# Side-chain preferences of a nanobody against a Hirschia heptose phosphatase

A helical phenylalanine marks the site considered here on D,D-heptose 1,7-bisphosphate phosphatase from Hirschia. It belongs to a largely nonpolar patch between a helix and a strand, with charged residues at the rim.

Target sequence: MNKREYSSPKRPALFLDRDGVINVDKGYVDTPDGFEFIPGAIDTIAAFNKANWRVFVVTNQTGIAHGHYTEEDMFRVHAYMQSQLSKHNASIDRIYYCPYDIRGSVTRYCIESEDRKPASGMLLKAMEDFPTIEEASFLIGDKPTDITAAQGAGIKSYLFKADNLLEFVQTIKDENIQKVFDSAS

Starting nanobody (VHH): QVQLQESGGGLVQAGGSLRLSCAASGRTLSLYAMGWFRQAPGKEREFVTAIIWGGDYTNYADSVKGRFTISRDNAKNTAYLQMNSLKPEDTAVYYCAGFGIDPERGLSLYFYWGQGTQVTVSS

Predicted structure:
Amino acid sequence: MNKREYSSPKRPALFLDRDGVINVDKGYVDTPDGFEFIPGAIDTIAAFNKANWRVFVVTNQTGIAHGHYTEEDMFRVHAYMQSQLSKHNASIDRIYYCPYDIRGSVTRYCIESEDRKPASGMLLKAMEDFPTIEEASFLIGDKPTDITAAQGAGIKSYLFKADNLLEFVQTIKDENIQKVFDSAS
Amino acid sequence: QVQLQESGGGLVQAGGSLRLSCAASGRTLSLYAMGWFRQAPGKEREFVTAIIWGGDYTNYADSVKGRFTISRDNAKNTAYLQMNSLKPEDTAVYYCAGFGIDPERGLSLYFYWGQGTQVTVSS
Repeated sequence: MNKREYSSPKRPALFLDRDGVINVDKGYVDTPDGFEFIPGAIDTIAAFNKANWRVFVVTNQTGIAHGHYTEEDMFRVHAYMQSQLSKHNASIDRIYYCPYDIRGSVTRYCIESEDRKPASGMLLKAMEDFPTIEEASFLIGDKPTDITAAQGAGIKSYLFKADNLLEFVQTIKDENIQKVFDSAS
Repeated sequence: QVQLQESGGGLVQAGGSLRLSCAASGRTLSLYAMGWFRQAPGKEREFVTAIIWGGDYTNYADSVKGRFTISRDNAKNTAYLQMNSLKPEDTAVYYCAGFGIDPERGLSLYFYWGQGTQVTVSS
């Protein structure tokens, strides 16, 4: 852990699922060529960066446990994602992933893990790594397991069921979220 | 841990060229991209360019496209930034950045930063 980040002032955090929130869910996105941003995803991340929020990704990557792609494949997709975000003045502070599934086919990944959503391990790790204003923070996911993971970590959450992430977030009735878009005006 | 060290900065006249180097050391097999950001006095750090390992994926900020070229030497664990047709507005501290895993944090991807090198473009 970087000591500079640990000593930083507390900041609110936006937690994002990856598949179905940041990128179009195509089943097993395993190459940069297969990675397509959901409309409004880049703009959402940029807006929260500008408002001095932390932005984290918390993603189950069970395709690894099922042998559909490797951790190296996933790392290249995430490096691509971060590079594209950077081109648009956006960034993710840290990406947390869980490659484990007890029902997988690749033996070394057939492990029960507290990081696998609906468990809260990835959110708790992010808040341990970065001083966080938890009561202002929230998660956006597209599955009930995301909501349960946020609840177990004491973090507010919203289920994304729209076509554009930015428009969805702007509809959330929360004073801390609305301040993000007030300051961006 | 991964350590990044920039070199090659300096003073150059407008229209000139510089080549920056970023040498990665430590657990370099854990890096999946390298790139460059820059920060002018009183401004926010901005993206310049990046190259992703294993796929010839590069991208550039619009302000440098056509003038700057990123490349890498895997044998030396080094990324290079060739800067041509330099302008006074390119004056900044240039930071090398890396993206990869942090073995001590387990299952998380980490952004690594160099200490920066000054580039000054005089008219």

All structures and outcomes are computed rather than measured, and may not reflect real binding. Numbering is sequential along each chain, not by an antibody scheme, and residues belong to the binder unless assigned to the target. Each round modifies the best design so far, called the reference, and is judged against it.

## 1. Positions 107, 110 and 111

In the model, the CDR3 substitutions p.Leu107Gly, p.Tyr110Ile and p.Phe111Trp make the binder hold the target more tightly. Leu107 gives up packing against target Tyr97 and Pro99, and a backbone hydrogen bond to the former. Ile110 only grazes target Arg94, and Trp111 lacks the phenylalanine's contact with target Gln82. These losses do not explain the gain, and no single substitution can be credited. All three are carried forward.

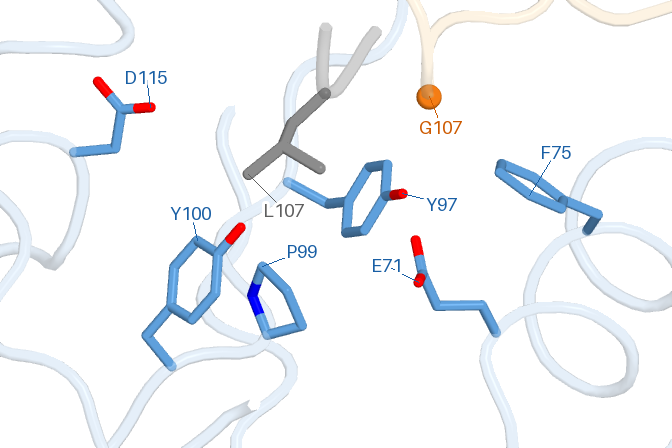
The substitution p.Leu107Gly near target Phe75, Tyr97 and Pro99, with the old residue gray, the new orange and the target blue. Dashes in these pictures mark polar contacts in a single prediction; a bond that most other predictions lack is treated as absent in the text.

## 2. Positions 99, 102 and 109

Modeling suggests that p.Phe99Leu, p.Asp102Phe and p.Leu109Asp, all in CDR3, greatly loosen binding. In the reference, Phe99 rests on target Ala79 and Gln82, Asp102 pairs with target Arg94, and Leu109 lies against target Phe75 and His78. The variant cannot be placed reliably and is discarded. Burying a carboxylate at 109 is a plausible cause, although it is not isolated.

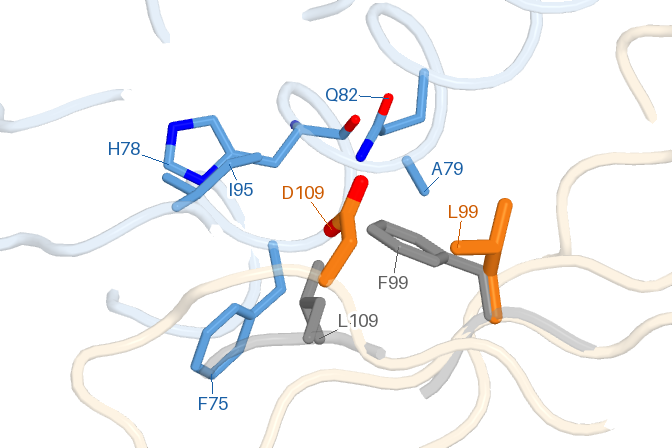
The substitutions p.Leu109Asp and p.Phe99Leu, laid onto the reference pose beside target Phe75, His78, Ala79 and Gln82.

## 3. Position 57

In silico, p.Tyr57His should leave affinity about unchanged. This CDR2 residue keeps its packing against target Pro32 but loses a hydrogen bond to target Asp33, which suggests that the bond contributes little. Tyrosine stays.

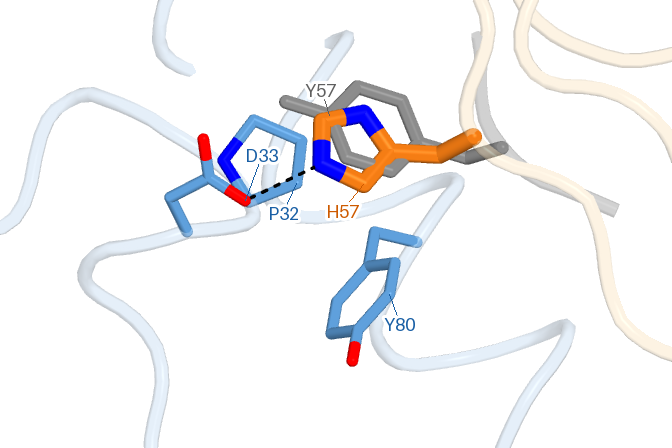
The substitution p.Tyr57His beside target Pro32, Asp33 and Tyr80.

## 4. Positions 33, 52 and 101

The predicted result of p.Ala33Pro, p.Ile52Val and p.Ile101Asp is much poorer binding. Pro33 in CDR1 gains contact with target Ala79, but the shorter Val52 in CDR2 no longer fits against target Ala79 and Tyr80. Asp101 in CDR3 scarcely reaches target Phe75, which the isoleucine covered. A carboxylate suits an aromatic face poorly and may account for part of the loss. None is kept.

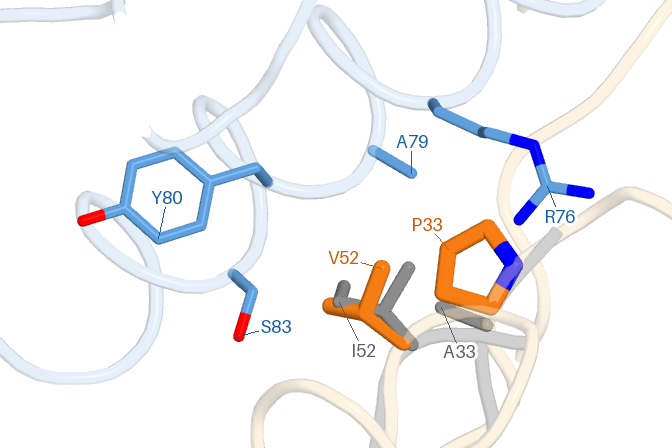
The substitutions p.Ile52Val and p.Ala33Pro with target Arg76, Ala79, Tyr80 and Ser83.

## 5. Position 57

As modeled, p.Tyr57Gln weakens the binder's hold on the target. Glutamine only brushes target Pro32 and Asp33, both of which tyrosine engages. Since histidine is tolerated without the hydrogen bond, the missing feature is probably a flat ring that can pack. The reference stands.

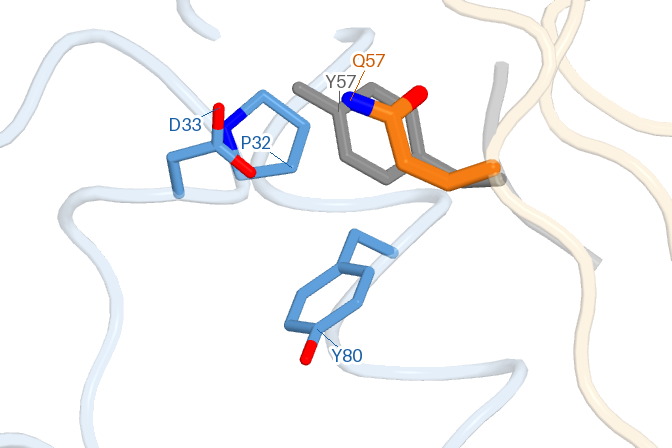
The substitution p.Tyr57Gln beside target Pro32, Asp33 and Tyr80.

## 6. Positions 59 and 101

The modeled complex suggests that p.Asn59Gln with p.Ile101Trp loosens binding sharply. Residue 59 in CDR2 moves from target Lys87 to target Tyr80, Ser83 and Gln84, while Ile52 loses its contact with that tyrosine. Trp101 finds no steady partner in place of target Phe75. A second large loss thus accompanies removal of Ile101, though again alongside another change. Both substitutions are dropped.

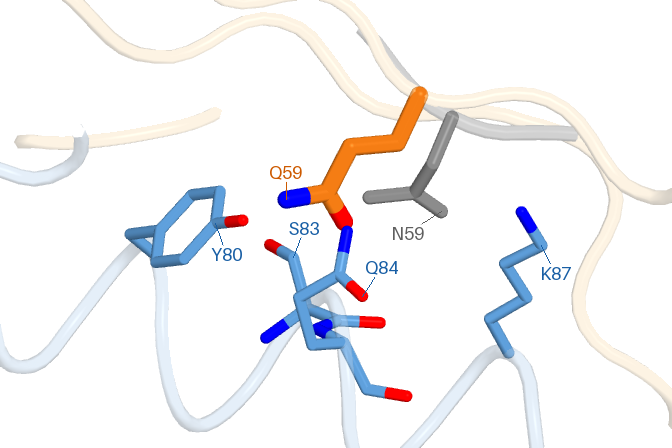
The substitution p.Asn59Gln among target Tyr80, Ser83, Gln84 and Lys87.

## 7. Position 102

In silico, p.Asp102Gln should make little difference to affinity. The salt bridge to target Arg94 disappears, and glutamine makes no lasting contact. Ion pairs near solvent often barely repay the cost of shedding water, which may be the case here. Aspartate remains.

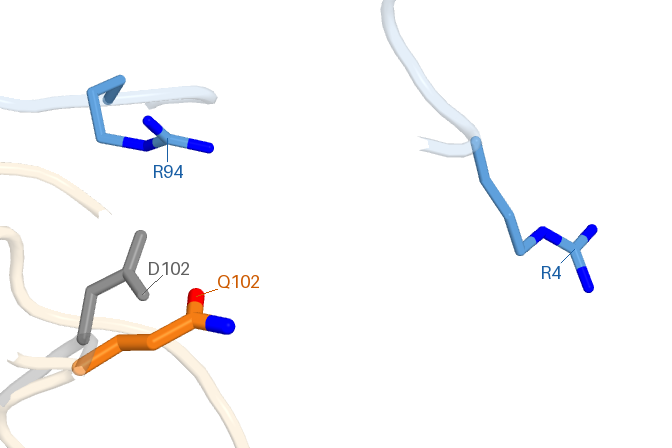
The substitution p.Asp102Gln with target Arg4 and Arg94.

## 8. Position 106

The prediction for p.Gly106Pro is improved binding. Glycine has no steady contact and proline merely skims target Lys125, but elsewhere Phe99 regains packing against target His78 and Ile95, and Arg105 settles against target Lys125. Proline restricts the backbone, so it may steady CDR3 in a shape that fits the site. This variant becomes the reference.

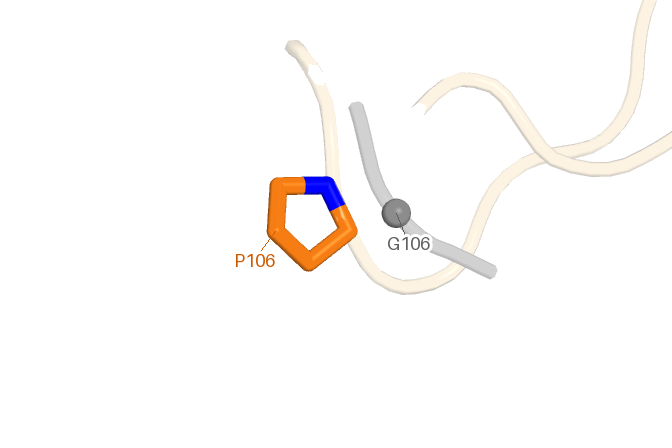
The substitution p.Gly106Pro, with no target residue near enough to be drawn.

## 9. Positions 50 and 110

In the model, p.Ala50Met and p.Ile110Gly strengthen the binder's hold. Framework Met50 packs against target Ser83, which alanine hardly reached, while Gly110 gives up packing against target Arg94. Hydrogen bonds appear from Tyr32 to target Glu72, from Ser108 to target Arg94, and from Trp111 to the backbone of target Ile92. Losses include the Asp102 salt bridge.

Methionine may fill a gap and glycine may let its neighbors settle, but their contributions cannot be separated. Both are carried forward.

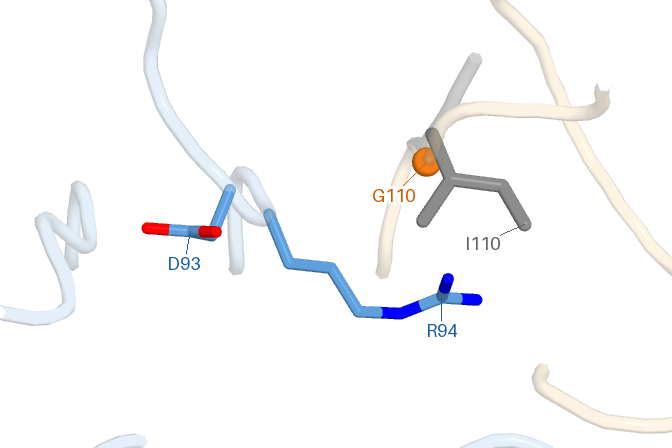
The substitution p.Ile110Gly beside target Asp93 and Arg94.

## 10. Positions 57, 110 and 111

The modeled complex suggests that p.Tyr57Phe, p.Gly110Tyr and p.Trp111Asn loosen binding. Tyr57 by now lies against target Tyr80 and hydrogen-bonds to target Gln84, a bond phenylalanine cannot make. Tyr110 packs against target Arg94, while Ser108 loses its bond to that arginine. Asn111 gives up the tryptophan's packing against target Gln82 and its bond to target Ile92, and Leu109 loses packing against target Ile95 and Tyr97. Disturbed contact along the strand is a likely cause, and the reference is retained.

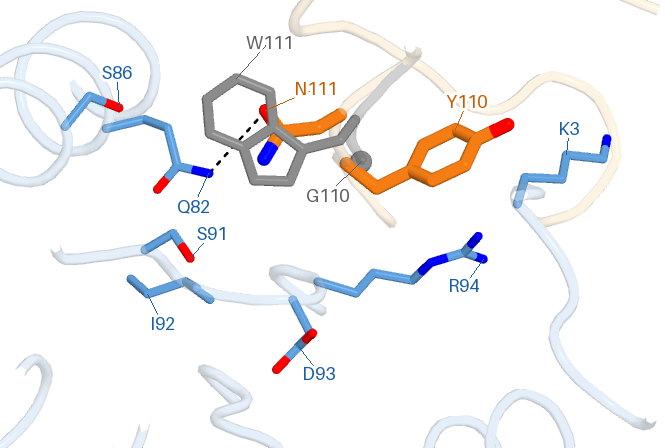
The substitutions p.Trp111Asn and p.Gly110Tyr near target Gln82, Ile92, Asp93 and Arg94.

## 11. Position 108

In silico, p.Ser108Gly should not appreciably alter affinity. Serine's hydrogen bond to target Arg94 is lost, along with its packing there and against target Tyr96. The backbone of Arg105 now bonds to the same target arginine, which may compensate. Serine is kept.

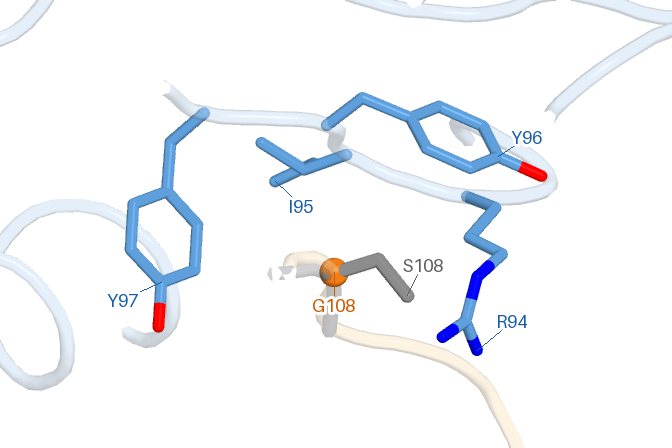
The substitution p.Ser108Gly along target Arg94, Ile95, Tyr96 and Tyr97.

## 12. Positions 53, 109 and 112

The computed result of p.Trp53Tyr, p.Leu109Arg and p.Tyr112Phe is far poorer binding. No dependable pose emerges. In the reference, Trp53 in CDR2 and Tyr112 in CDR3 hardly meet the target, whereas Leu109 nestles among target Phe75, His78, Ile95 and Tyr97. As in round 2, a charge in this largely nonpolar patch is the likeliest cause, though not an isolated one. The variant is set aside.

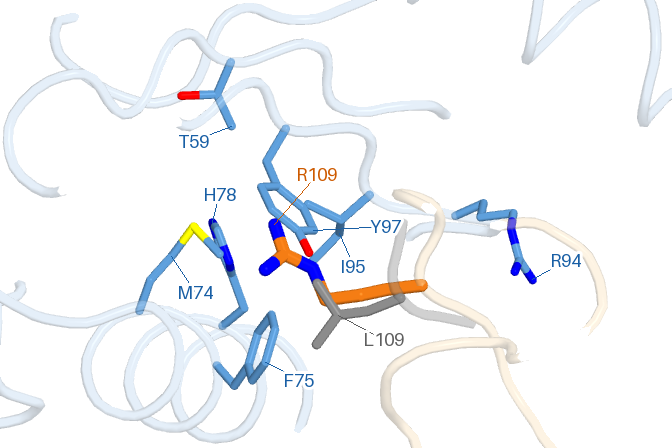
The substitution p.Leu109Arg, laid onto the reference pose among target Phe75, His78, Ile95 and Tyr97.

## 13. Position 57

As modeled, p.Tyr57Phe alone makes the binder's hold neither stronger nor weaker. The ring stays against target Tyr80 without the hydrogen bond to target Gln84, again suggesting that the ring matters more than the hydroxyl. The loss in round 10 therefore probably arises at position 110, 111 or both. Tyrosine stays.

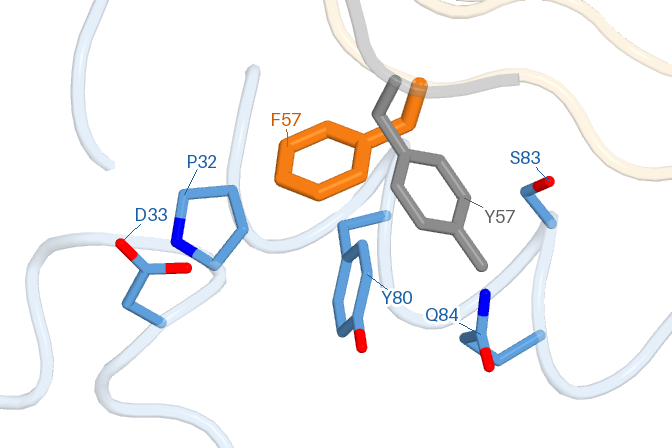
The substitution p.Tyr57Phe near target Pro32, Tyr80 and Gln84.

## 14. Position 52

The modeled complex suggests that p.Ile52Arg greatly loosens binding. Isoleucine sits against target Ala79 and Tyr80, whereas arginine makes only glancing contact with target Pro32, Arg76 and Tyr80. Its length, or its positive charge near target Arg76, may be hard to accommodate. It is not adopted.

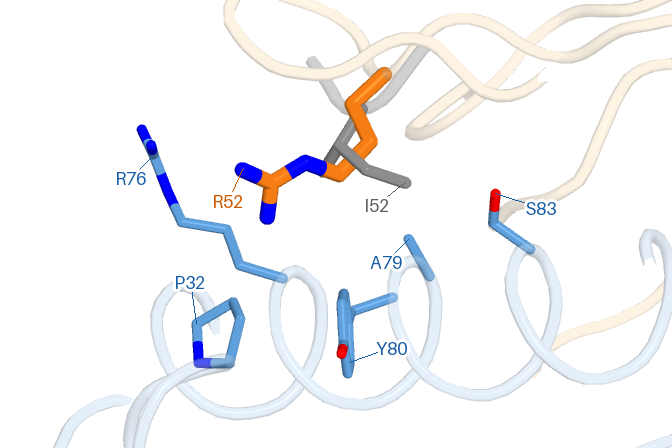
The substitution p.Ile52Arg with target Pro32, Arg76, Ala79 and Tyr80.

## 15. Position 52

In silico, p.Ile52Asp should leave affinity much as it is. Aspartate makes no steady contact, so lost packing against target Ala79 and Tyr80 cannot alone explain the arginine result, and size or positive charge is more plausible. New bonds from Asp102 to target Arg94 and from Arg105 to the backbone of target Lys125 may also compensate. Isoleucine remains.

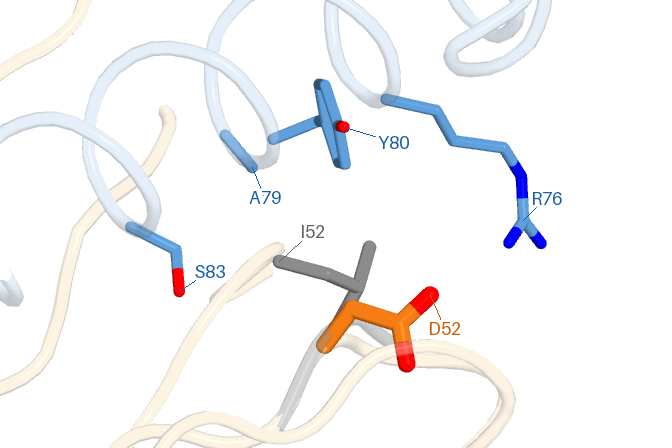
The substitution p.Ile52Asp with target Arg76, Ala79, Tyr80 and Ser83.

## 16. Position 54

The prediction for p.Gly54Asp is essentially unaffected binding. This CDR2 glycine only grazes target Arg76, and aspartate finds no steady partner, presumably leaving its charge in water. The reference is unchanged.

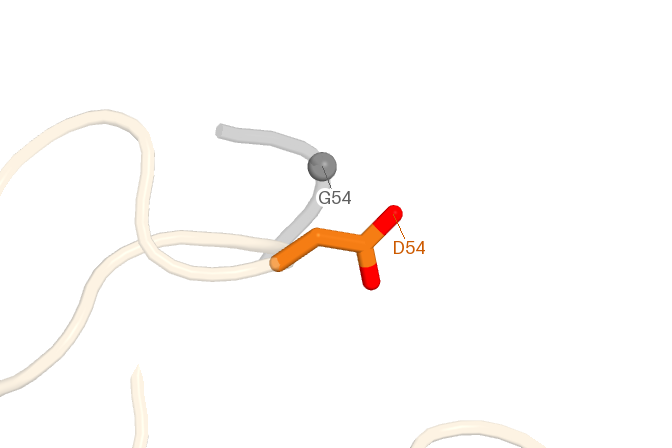
The substitution p.Gly54Asp, with the old binder laid onto the new pose and no target residue near enough to be drawn.

## 17. Positions 33, 108 and 109

In the model, p.Ala33Leu, p.Ser108Asp and p.Leu109Ile weaken the binder's hold. The larger Leu33 reaches target Gln82 and Ser83, while Phe99 loses contact with target Ala79. Asp108 turns serine's hydrogen bond with target Arg94 into a salt bridge, but approaches the like charge of target Asp129. Ile109 keeps the backbone bond to target Ile95 yet no longer packs against it. Crowding, repulsion or altered branching could each contribute, and none of the three is kept.

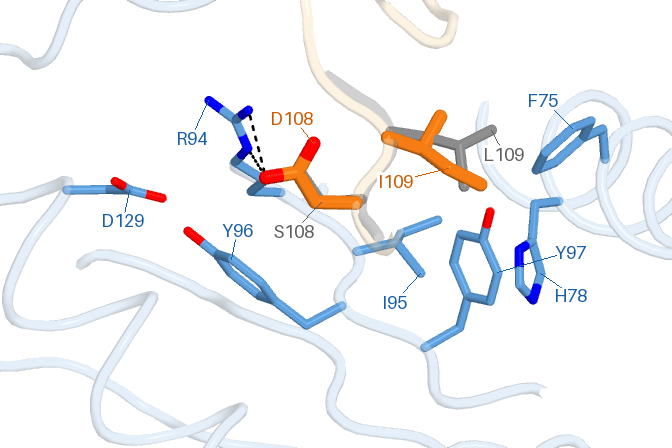
The substitutions p.Leu109Ile and p.Ser108Asp near target Phe75, Arg94, Ile95 and Asp129.

## 18. Positions 52, 99 and 112

Modeling suggests that p.Ile52Phe, p.Phe99Asp and p.Tyr112Asp loosen binding severely. The variant has no reliable placement, so only the old contacts offer clues. Phe99 covers target Ala79, Gln82 and Ile95, a surface ill suited to a carboxylate. Added bulk at 52, against target Ala79 and Tyr80, may also hurt, while Tyr112 has little contact to lose. The reference stands.

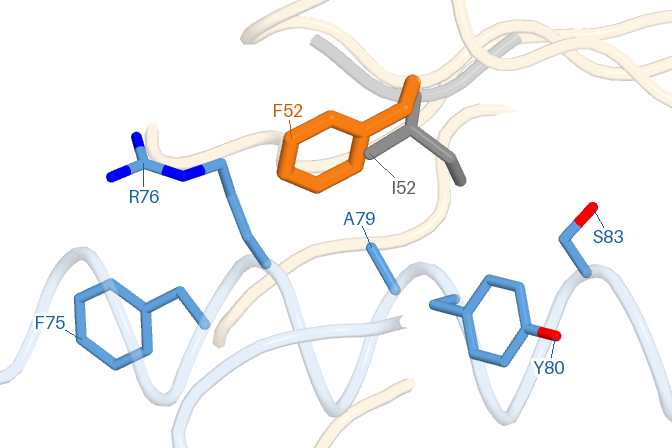
The substitution p.Ile52Phe, laid onto the reference pose beside target Arg76, Ala79 and Tyr80.

## The resulting design and what the predictions favor

The best design is that of round 9, which has a confidently modeled interface and is predicted to bind far better than the start. Relative to the start, it carries p.Ala50Met, p.Gly106Pro, p.Leu107Gly, p.Tyr110Gly and p.Phe111Trp.

Final sequence: QVQLQESGGGLVQAGGSLRLSCAASGRTLSLYAMGWFRQAPGKEREFVTMIIWGGDYTNYADSVKGRFTISRDNAKNTAYLQMNSLKPEDTAVYYCAGFGIDPERPGSLGWYWGQGTQVTVSS

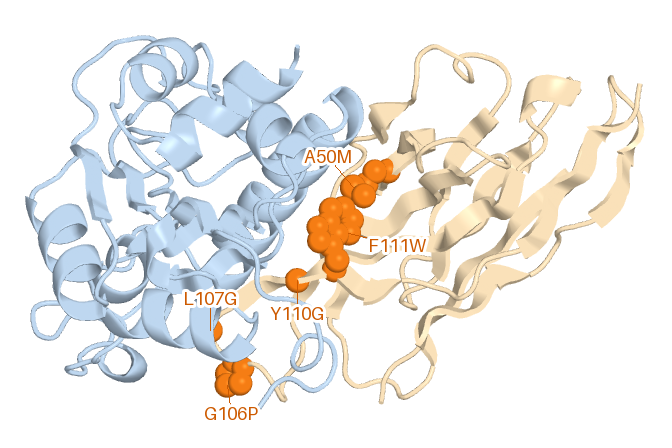
The final complex, with the target pale blue, the binder pale orange and side chains that differ from the start as orange spheres.

The predictions favor a nonpolar CDR3 core: leucine at 109 among target Phe75, His78, Ile95 and Tyr97, phenylalanine at 99 over target Ala79, Gln82 and Ile95, and isoleucine at 101 against target Phe75. Every variant with a charge at one of these positions fares far worse, although each also carries other substitutions.

Around this core, the backbones of Gly107 and Leu109 hydrogen-bond to the target strand, and Tyr32 bonds to target Glu72. Proline at 106 is the only substitution predicted to help on its own. Met50, Gly107, Gly110 and Trp111 are favored as parts of combinations.

In CDR2, the predictions prefer a ring at 57 to glutamine, and disfavor arginine at 52 while tolerating aspartate. Individual polar bonds from the side chains at 57, 102 and 108 appear dispensable, so nonpolar fit and loop shape are the features most worth preserving.